The target was bovine galectin-4 (LGALS4): MAFVPAPGYQPTYNPTLPYHNPIPGGLRVGMSVYIQGVASEHMKRFFVNFEVGQGQGADVAFHFNPRFDGWDKVVLNSKQNGSWGQEERKMSMPFRKGAAFELVFMVMTEHFKVVVNGTPFHEFKHRIPLQMVTHLHVDGDLMLQSINFIGGQPPSNQMPMPAQAYPMPMSAQAYPSPGQYYQQQSRLPTMEGPPAFNPPVPFNGRLQGGLIVRRTIIIKGYIPPTAKSFVINFKVGSSGDVALHINPRMTEGAVVRNSFLNGSWGSEERKVSYNPFGPGQFFDLSVRCGADRFKVYANGKHLFDFSHRLSAFQRVDLVEIHGDVTLSYVQI

The starting nanobody, numbered sequentially along its chain, was: QVQLQESGGGLVQPGGSLRLSCAASGFTFQQSYMSWVRQAPGKGLEVVSEISGKGGDTYYADSVKGRFTISRDNAKNTLYLQMNSLKPEDTAVYYCAVESHSRGDHESVWDLRGPGTQVTVSS

This is the structural model for those sequences.
Amino acid sequence: MAFVPAPGYQPTYNPTLPYHNPIPGGLRVGMSVYIQGVASEHMKRFFVNFEVGQGQGADVAFHFNPRFDGWDKVVLNSKQNGSWGQEERKMSMPFRKGAAFELVFMVMTEHFKVVVNGTPFHEFKHRIPLQMVTHLHVDGDLMLQSINFIGGQPPSNQMPMPAQAYPMPMSAQAYPSPGQYYQQQSRLPTMEGPPAFNPPVPFNGRLQGGLIVRRTIIIKGYIPPTAKSFVINFKVGSSGDVALHINPRMTEGAVVRNSFLNGSWGSEERKVSYNPFGPGQFFDLSVRCGADRFKVYANGKHLFDFSHRLSAFQRVDLVEIHGDVTLSYVQI
Amino acid sequence: QVQLQESGGGLVQPGGSLRLSCAASGFTFQQSYMSWVRQAPGKGLEVVSEISGKGGDTYYADSVKGRFTISRDNAKNTLYLQMNSLKPEDTAVYYCAVESHSRGDHESVWDLRGPGTQVTVSS
């Protein structure tokens, strides 16, 4: 079953190095780039470049370069017309050799904000207009687990209305059938609520409008090395009913799912195709409300389905997350 | 093309002083961090000191803190190392260096350095 991302959530899982690809829809204020990976045990350097084009000698709007092959430091710069600009350095090293990391570039009006493992690291003022940036380039002494472009809705790609035409039916060239066109668009995943960046645990988020078909909840987090378990609940706040309880248990190596309806737990479900919730690991969880079931993906790979046990699933209006987990991003 | 030329080395007695200079060209000197690195006989390269492009941030190896002072003159494209209270352990070839920018491959940290200047501290 293939993962279909929602607009505004554009992941690539397990990319090979070098990663050198277009930024979907171009760089925008409000966009964040999430890079999850593992620094090599023998790391000397890696880099992340925000580039103007892809060719040899392309301008580099932002070069981010952790280095272990001298004094530990992060080097930050730009390159224009073949010349490097004013070098900035941070003598604090937020990466550890052999360790998993999450590196986030938040595109702000005046600068990139860099966050490493949930901690603000540096702000790099724009030197090249951010709208000229077209490509992300990642290479060096790391293994990539995911690259994800979040937010910063691209400009609408609407067809221009012909100003001089009365309503031209999309001529004898077929429209897509109106019913099929609307059905296809209504099947796309959606994200409705405001994002939460680095929210505290326990987390409580209100689902305004409740669960609707195609609504997708995104949870990006980190499992501490000593973690025992954590819980994600999809709840009806007024009754305390839990439509879906997701309980990764690191000590048991299990992902337990259940419901709590009318004061009683239902039957546990434990089958998964793999278990992505390891100690010291980052994860990227997608929970989509389907018409007849929840569809759950972890790190871009199908993890489980959970058939609706609460028939009135639209009454679900709370997401609750607690336990041995740290959160970097929640979209409800 | 990056060009770096060190000068000012020589023989000096323990407790003495030397001032090293490095003429730089082929890059935008005032925008680059610059380093002094040294190689003692039979040893690997050691970073001695580093200075920001504007000169406002300086860094020193513990072995030289309080004795060595890095500085730069951006108008003259020149890097300096004032070495005071010299010890026999400071005997080395001293190199002026700029770190290469990463292209995603493994490069030597100090690929862009001059030919070096010998400093010998001996009684």

All structures and effects described here were predicted by computation, and none was measured.

The first variant carried Y33R in the binder's CDR1, where Tyr33 lay against target Glu87 and Arg89 and hydrogen-bonded to Glu87 through its backbone. Predicted affinity fell sharply, and no reliable binding pose emerged. Replacing a ring with a positive charge beside Arg89 probably traded packing for repulsion.

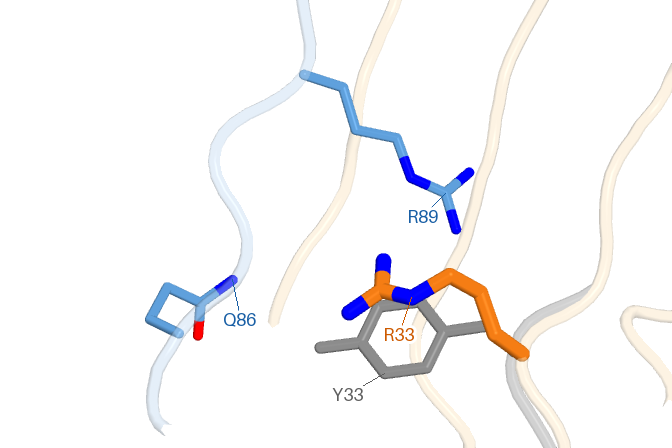
Y33R with target Gln86 and Arg89, showing the old side chain in gray, the new one in orange and target residues in blue. Here and below, any dashes link polar atoms that lie close in one sampled model; only those that persist from model to model count as bonds in the text.

Y33F changed the same tyrosine, removing only its hydroxyl. Predicted affinity rose, and this variant became the parent sequence. Phe33 still rested on target Glu87 and Arg89, suggesting that the ring supplied the useful packing and the hydroxyl was dispensable.

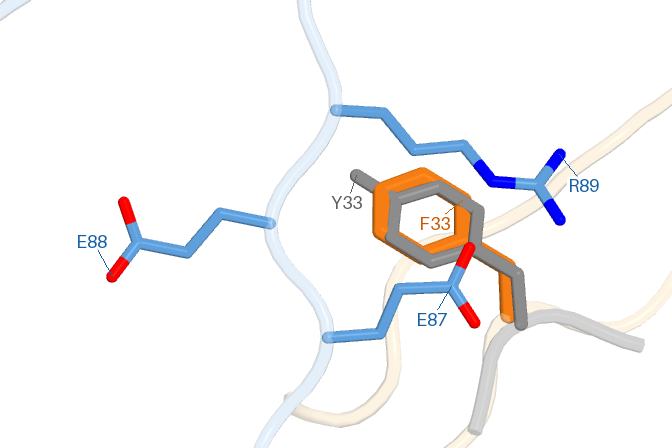
Y33F beside target Glu87, Glu88 and Arg89.

R103N/V109R altered CDR3, where Arg103 had no stable partner and Val109 touched target Asp69. The pair lowered predicted affinity and was dropped. Asn103 reached target Arg45, Phe46 and Phe47, and Arg109 hydrogen-bonded to the Asp69 backbone. However, binder Glu99 now sat near the like-charged Asp69, and binder Gln31 lost a hydrogen bond to target Gln86. These costs may have outweighed the gains.

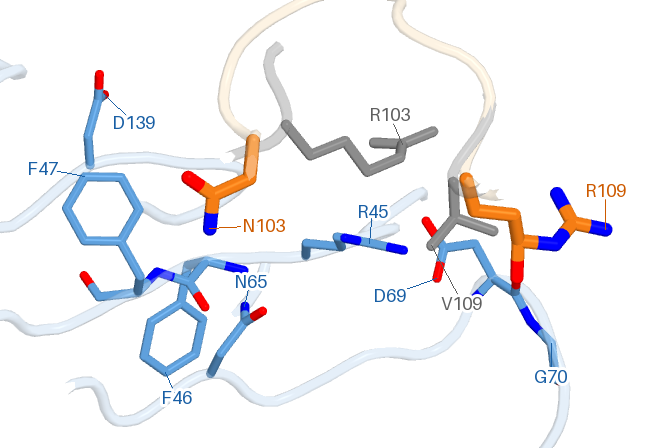
R103N/V109R with target Arg45, Phe46, Phe47 and Asp69.

R103H/V109A replaced the same unpartnered arginine and the valine on target Asp69. A rise in predicted affinity brought both mutations into the parent sequence. His103 settled against target Phe47, Ala109 grazed target Arg45 and Asp69, and binder Glu99 gained a salt bridge to Arg45. Ring packing at 103 or reduced bulk at 109 could have helped, but their effects were not separated.

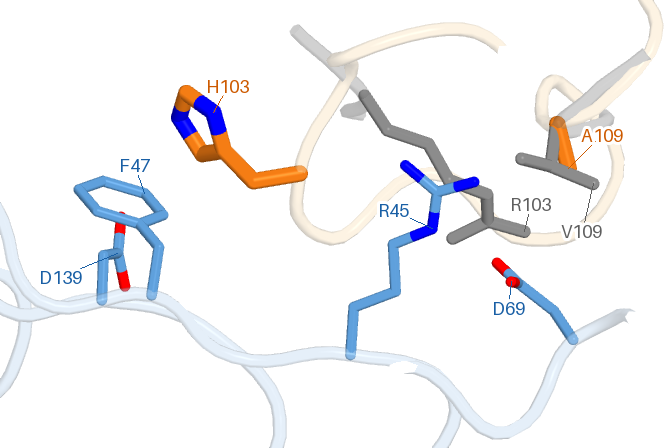
R103H/V109A with target Arg45, Phe47, Asp69 and Asp139.

Farther along CDR3, W110Y replaced a tryptophan that only brushed target Asp69 and Gly70. Predicted affinity rose slightly, and the mutation was kept. Tyr110 packed against Gly70, perhaps because a smaller ring fitted this loop more closely, although the bridge from binder Glu99 to target Arg45 was lost.

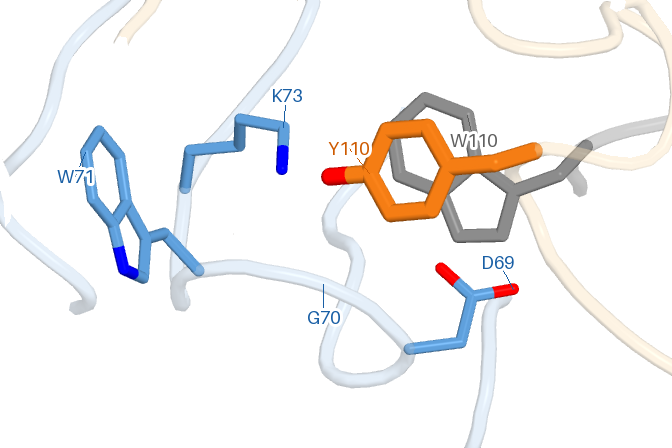
W110Y near target Asp69, Gly70, Trp71 and Lys73.

Y59L/E99W involved two binder loops. Tyr59 in CDR2 lay on target Trp71 and Met91, while Glu99 in CDR3 formed salt bridges with target Arg67, Lys73 and Arg89. There was a steep fall in predicted affinity, leaving the parent sequence unchanged. The nanobody could not be placed with confidence, plausibly because a bulky neutral ring could not satisfy that basic cluster. The share due to Leu59 was unknown.

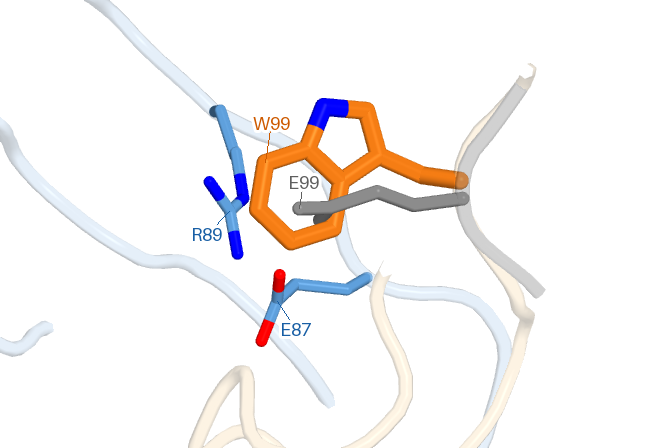
The E99W mutation of Y59L/E99W, with target Glu87 and Arg89.

In F33Q/H101L, the binder residues replaced were Phe33, then touching target Glu87, Glu88 and Arg89, and His101 of CDR3, which leaned on target Trp84. Predicted affinity dropped far below that of the parent sequence, which was retained. No dependable complex was modelled. Losing both rings probably weakened packing, though neither mutation could be blamed alone.

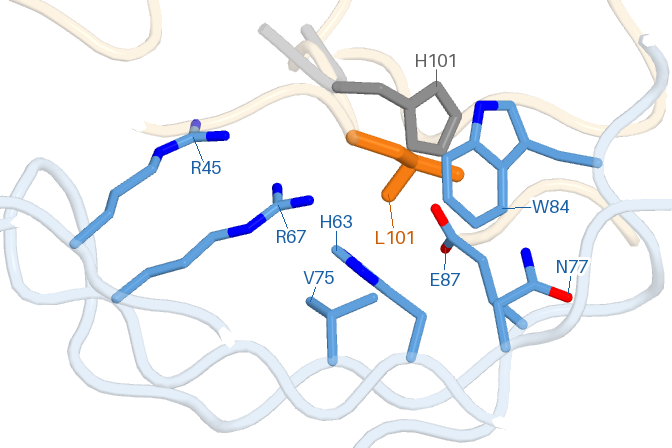
The H101L mutation of F33Q/H101L, with target His63, Arg67 and Trp84.

H101E put an acid in place of the histidine on target Trp84. Predicted affinity was essentially unchanged, and His101 stayed. Glu101 preserved the Trp84 contact and formed a salt bridge with target Arg67, but also approached target Glu87. Elsewhere, binder Glu99 regained target Arg45, and binder His103 hydrogen-bonded to target Asp139. Repulsion from Glu87 may have cancelled these additions.

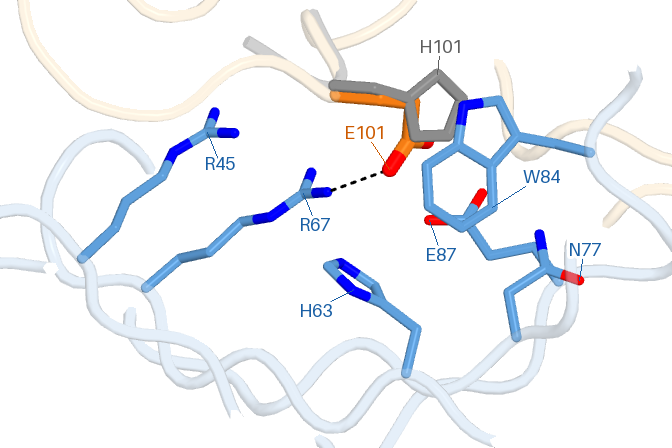
H101E among target Arg67, Trp84 and Glu87.

S32R/H101Y combined a mutation of CDR1 Ser32, in marginal contact with target Glu87, with another replacement of the histidine on target Trp84. Together they raised predicted affinity, and both were carried forward. Arg32 formed a salt bridge with Glu87. Tyr101 fitted against target His63, Val75, Asn77 and Trp84 and hydrogen-bonded to Asn77 and Glu87, while binder Glu99 recovered its bridge to target Arg45. The gain could have come from charge pairing, fuller occupation of the pocket, or both.

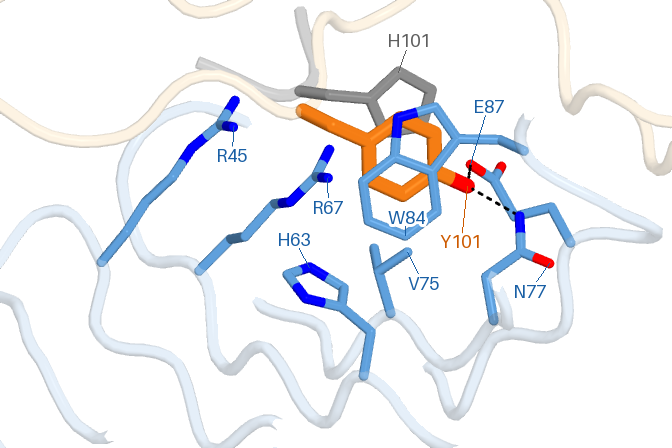
The H101Y mutation of S32R/H101Y, with target His63, Val75, Asn77, Trp84 and Glu87.

E99W was then made alone, replacing the binder glutamate that bridged target Arg45, Arg67, Lys73 and Arg89 and lay near Asp69. Predicted affinity fell heavily, and the variant was discarded. It had no credible pose, so this mutation sufficed to disrupt the modelled complex even with binder Tyr59 intact. Lost charge and added bulk were both likely causes.

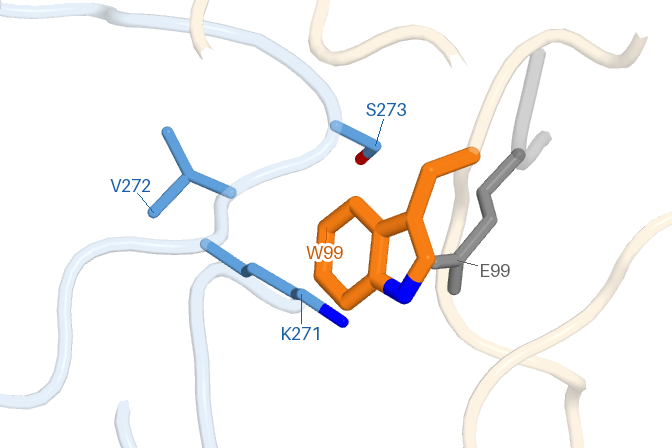
E99W with target Lys271, Val272 and Ser273.

R32S/F33L changed neighbors in CDR1: Arg32, paired with target Glu87, and Phe33, resting on Glu87 and Arg89. The fall in predicted affinity was large, and neither mutation was adopted. The binding geometry became uncertain. Since earlier parent sequences had docked with Ser32, the likelier cause was Leu33, which is hydrophobic but lacks a flat aromatic face.

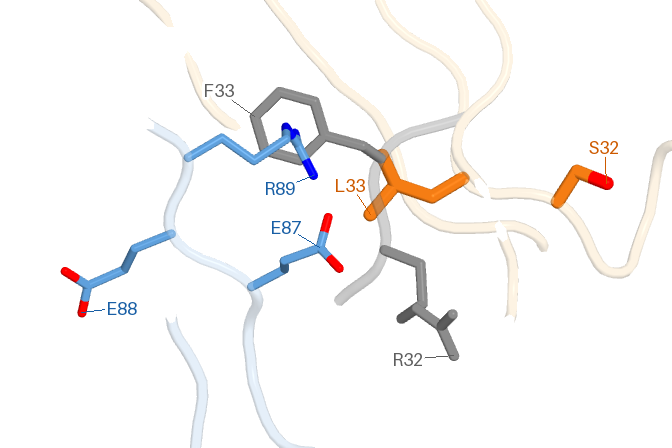
R32S/F33L beside target Glu87, Glu88 and Arg89.

R32S/E50M removed the same arginine along with Glu50 of CDR2, which lay against target Trp71 and formed a salt bridge with target Arg89. Predicted affinity plunged, so the parent sequence stood. No trustworthy pose remained. Methionine could offer packing but no countercharge for Arg89, a plausible explanation, although E50M was not tested alone.

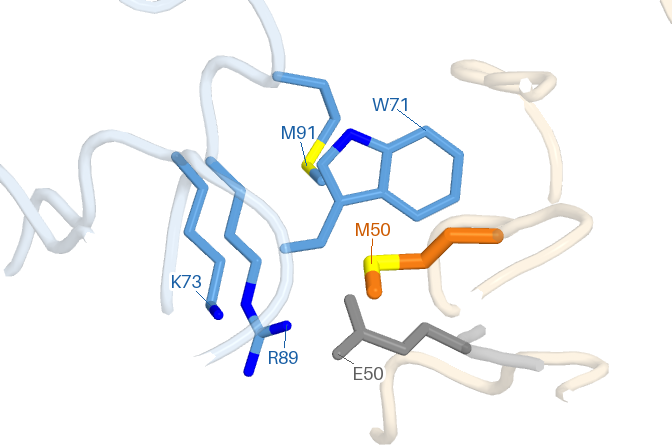
The E50M mutation of R32S/E50M, with target Trp71, Lys73, Arg89 and Met91.

E99D shortened the binder acid that engaged target Arg45, Arg67, Lys73 and Arg89. Predicted affinity fell, though less than with tryptophan, and glutamate was retained. Asp99 reached only Arg67, and the backbone of binder Ser100 lost its hydrogen bonds to Arg45 and Arg67. Binder Phe33 gained contact with target Glu88 but lost its backbone bond to Glu87. The site appeared to need reach as well as charge.

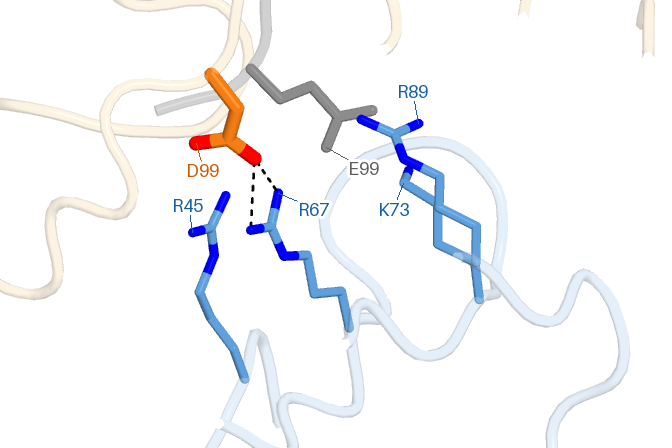
E99D with target Arg45, Arg67, Lys73 and Arg89.

Y101N placed a small amide where the binder's tyrosine had contacted target His63, Val75, Asn77, Trp84 and Glu87. Predicted affinity held about level, and Tyr101 remained in the parent sequence. Asn101 touched Trp84 and hydrogen-bonded to target Arg67, while binder Arg32 lost its salt bridge and binder Ser100 its bond to Arg67. The contacts did not explain why these losses cost so little.

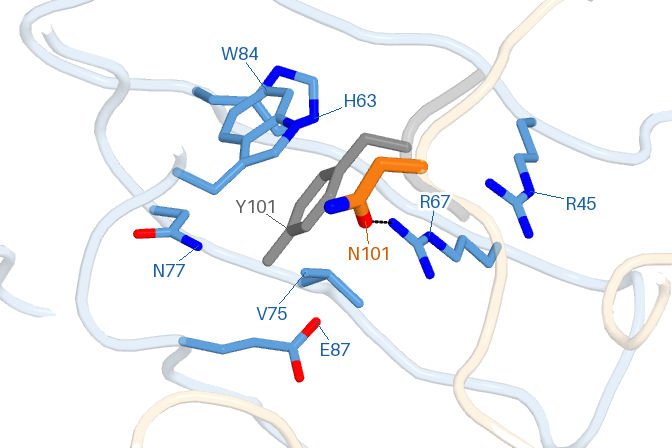
Y101N among target His63, Arg67, Asn77 and Trp84.

The best design overall was S32R/Y33F/H101Y/R103H/V109A/W110Y, with a confidently modelled interface and a predicted affinity far above that of the starting nanobody: QVQLQESGGGLVQPGGSLRLSCAASGFTFQQRFMSWVRQAPGKGLEVVSEISGKGGDTYYADSVKGRFTISRDNAKNTLYLQMNSLKPEDTAVYYCAVESYSHGDHESAYDLRGPGTQVTVSS

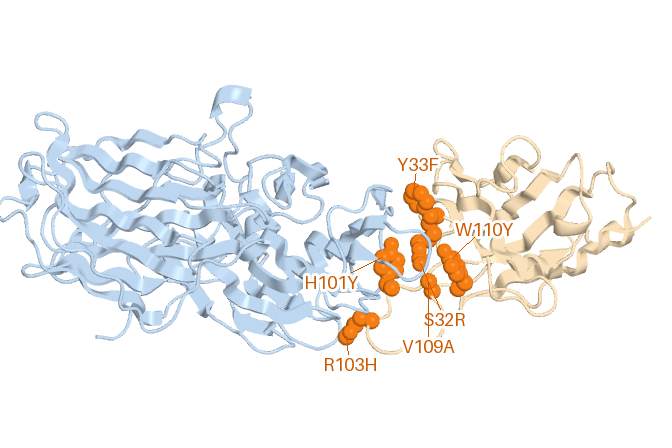
The whole final complex, with the target in pale blue, the binder in pale orange and side chains that differ from the start as orange spheres.

Against this surface of galectin-4, the predictions favored a glutamate at binder position 99, long enough to engage target Arg45, Arg67, Lys73 and Arg89, and an aromatic ring at 33, preferably phenylalanine, against target Glu87 and Arg89. Binder Glu50 and Tyr59 covered target Trp71, though the case for keeping them rested on double mutations. Binder position 101, on target Trp84, was more tolerant: glutamate matched histidine, and asparagine matched tyrosine. Gains in the binder came from Arg32 with Tyr101, from His103 with Ala109, and slightly from Tyr110. The predictions disfavored a shorter or a bulky neutral residue at 99, the pairing of Asn103 with Arg109, and every variant that lacked the ring at 33 or the acid at 50.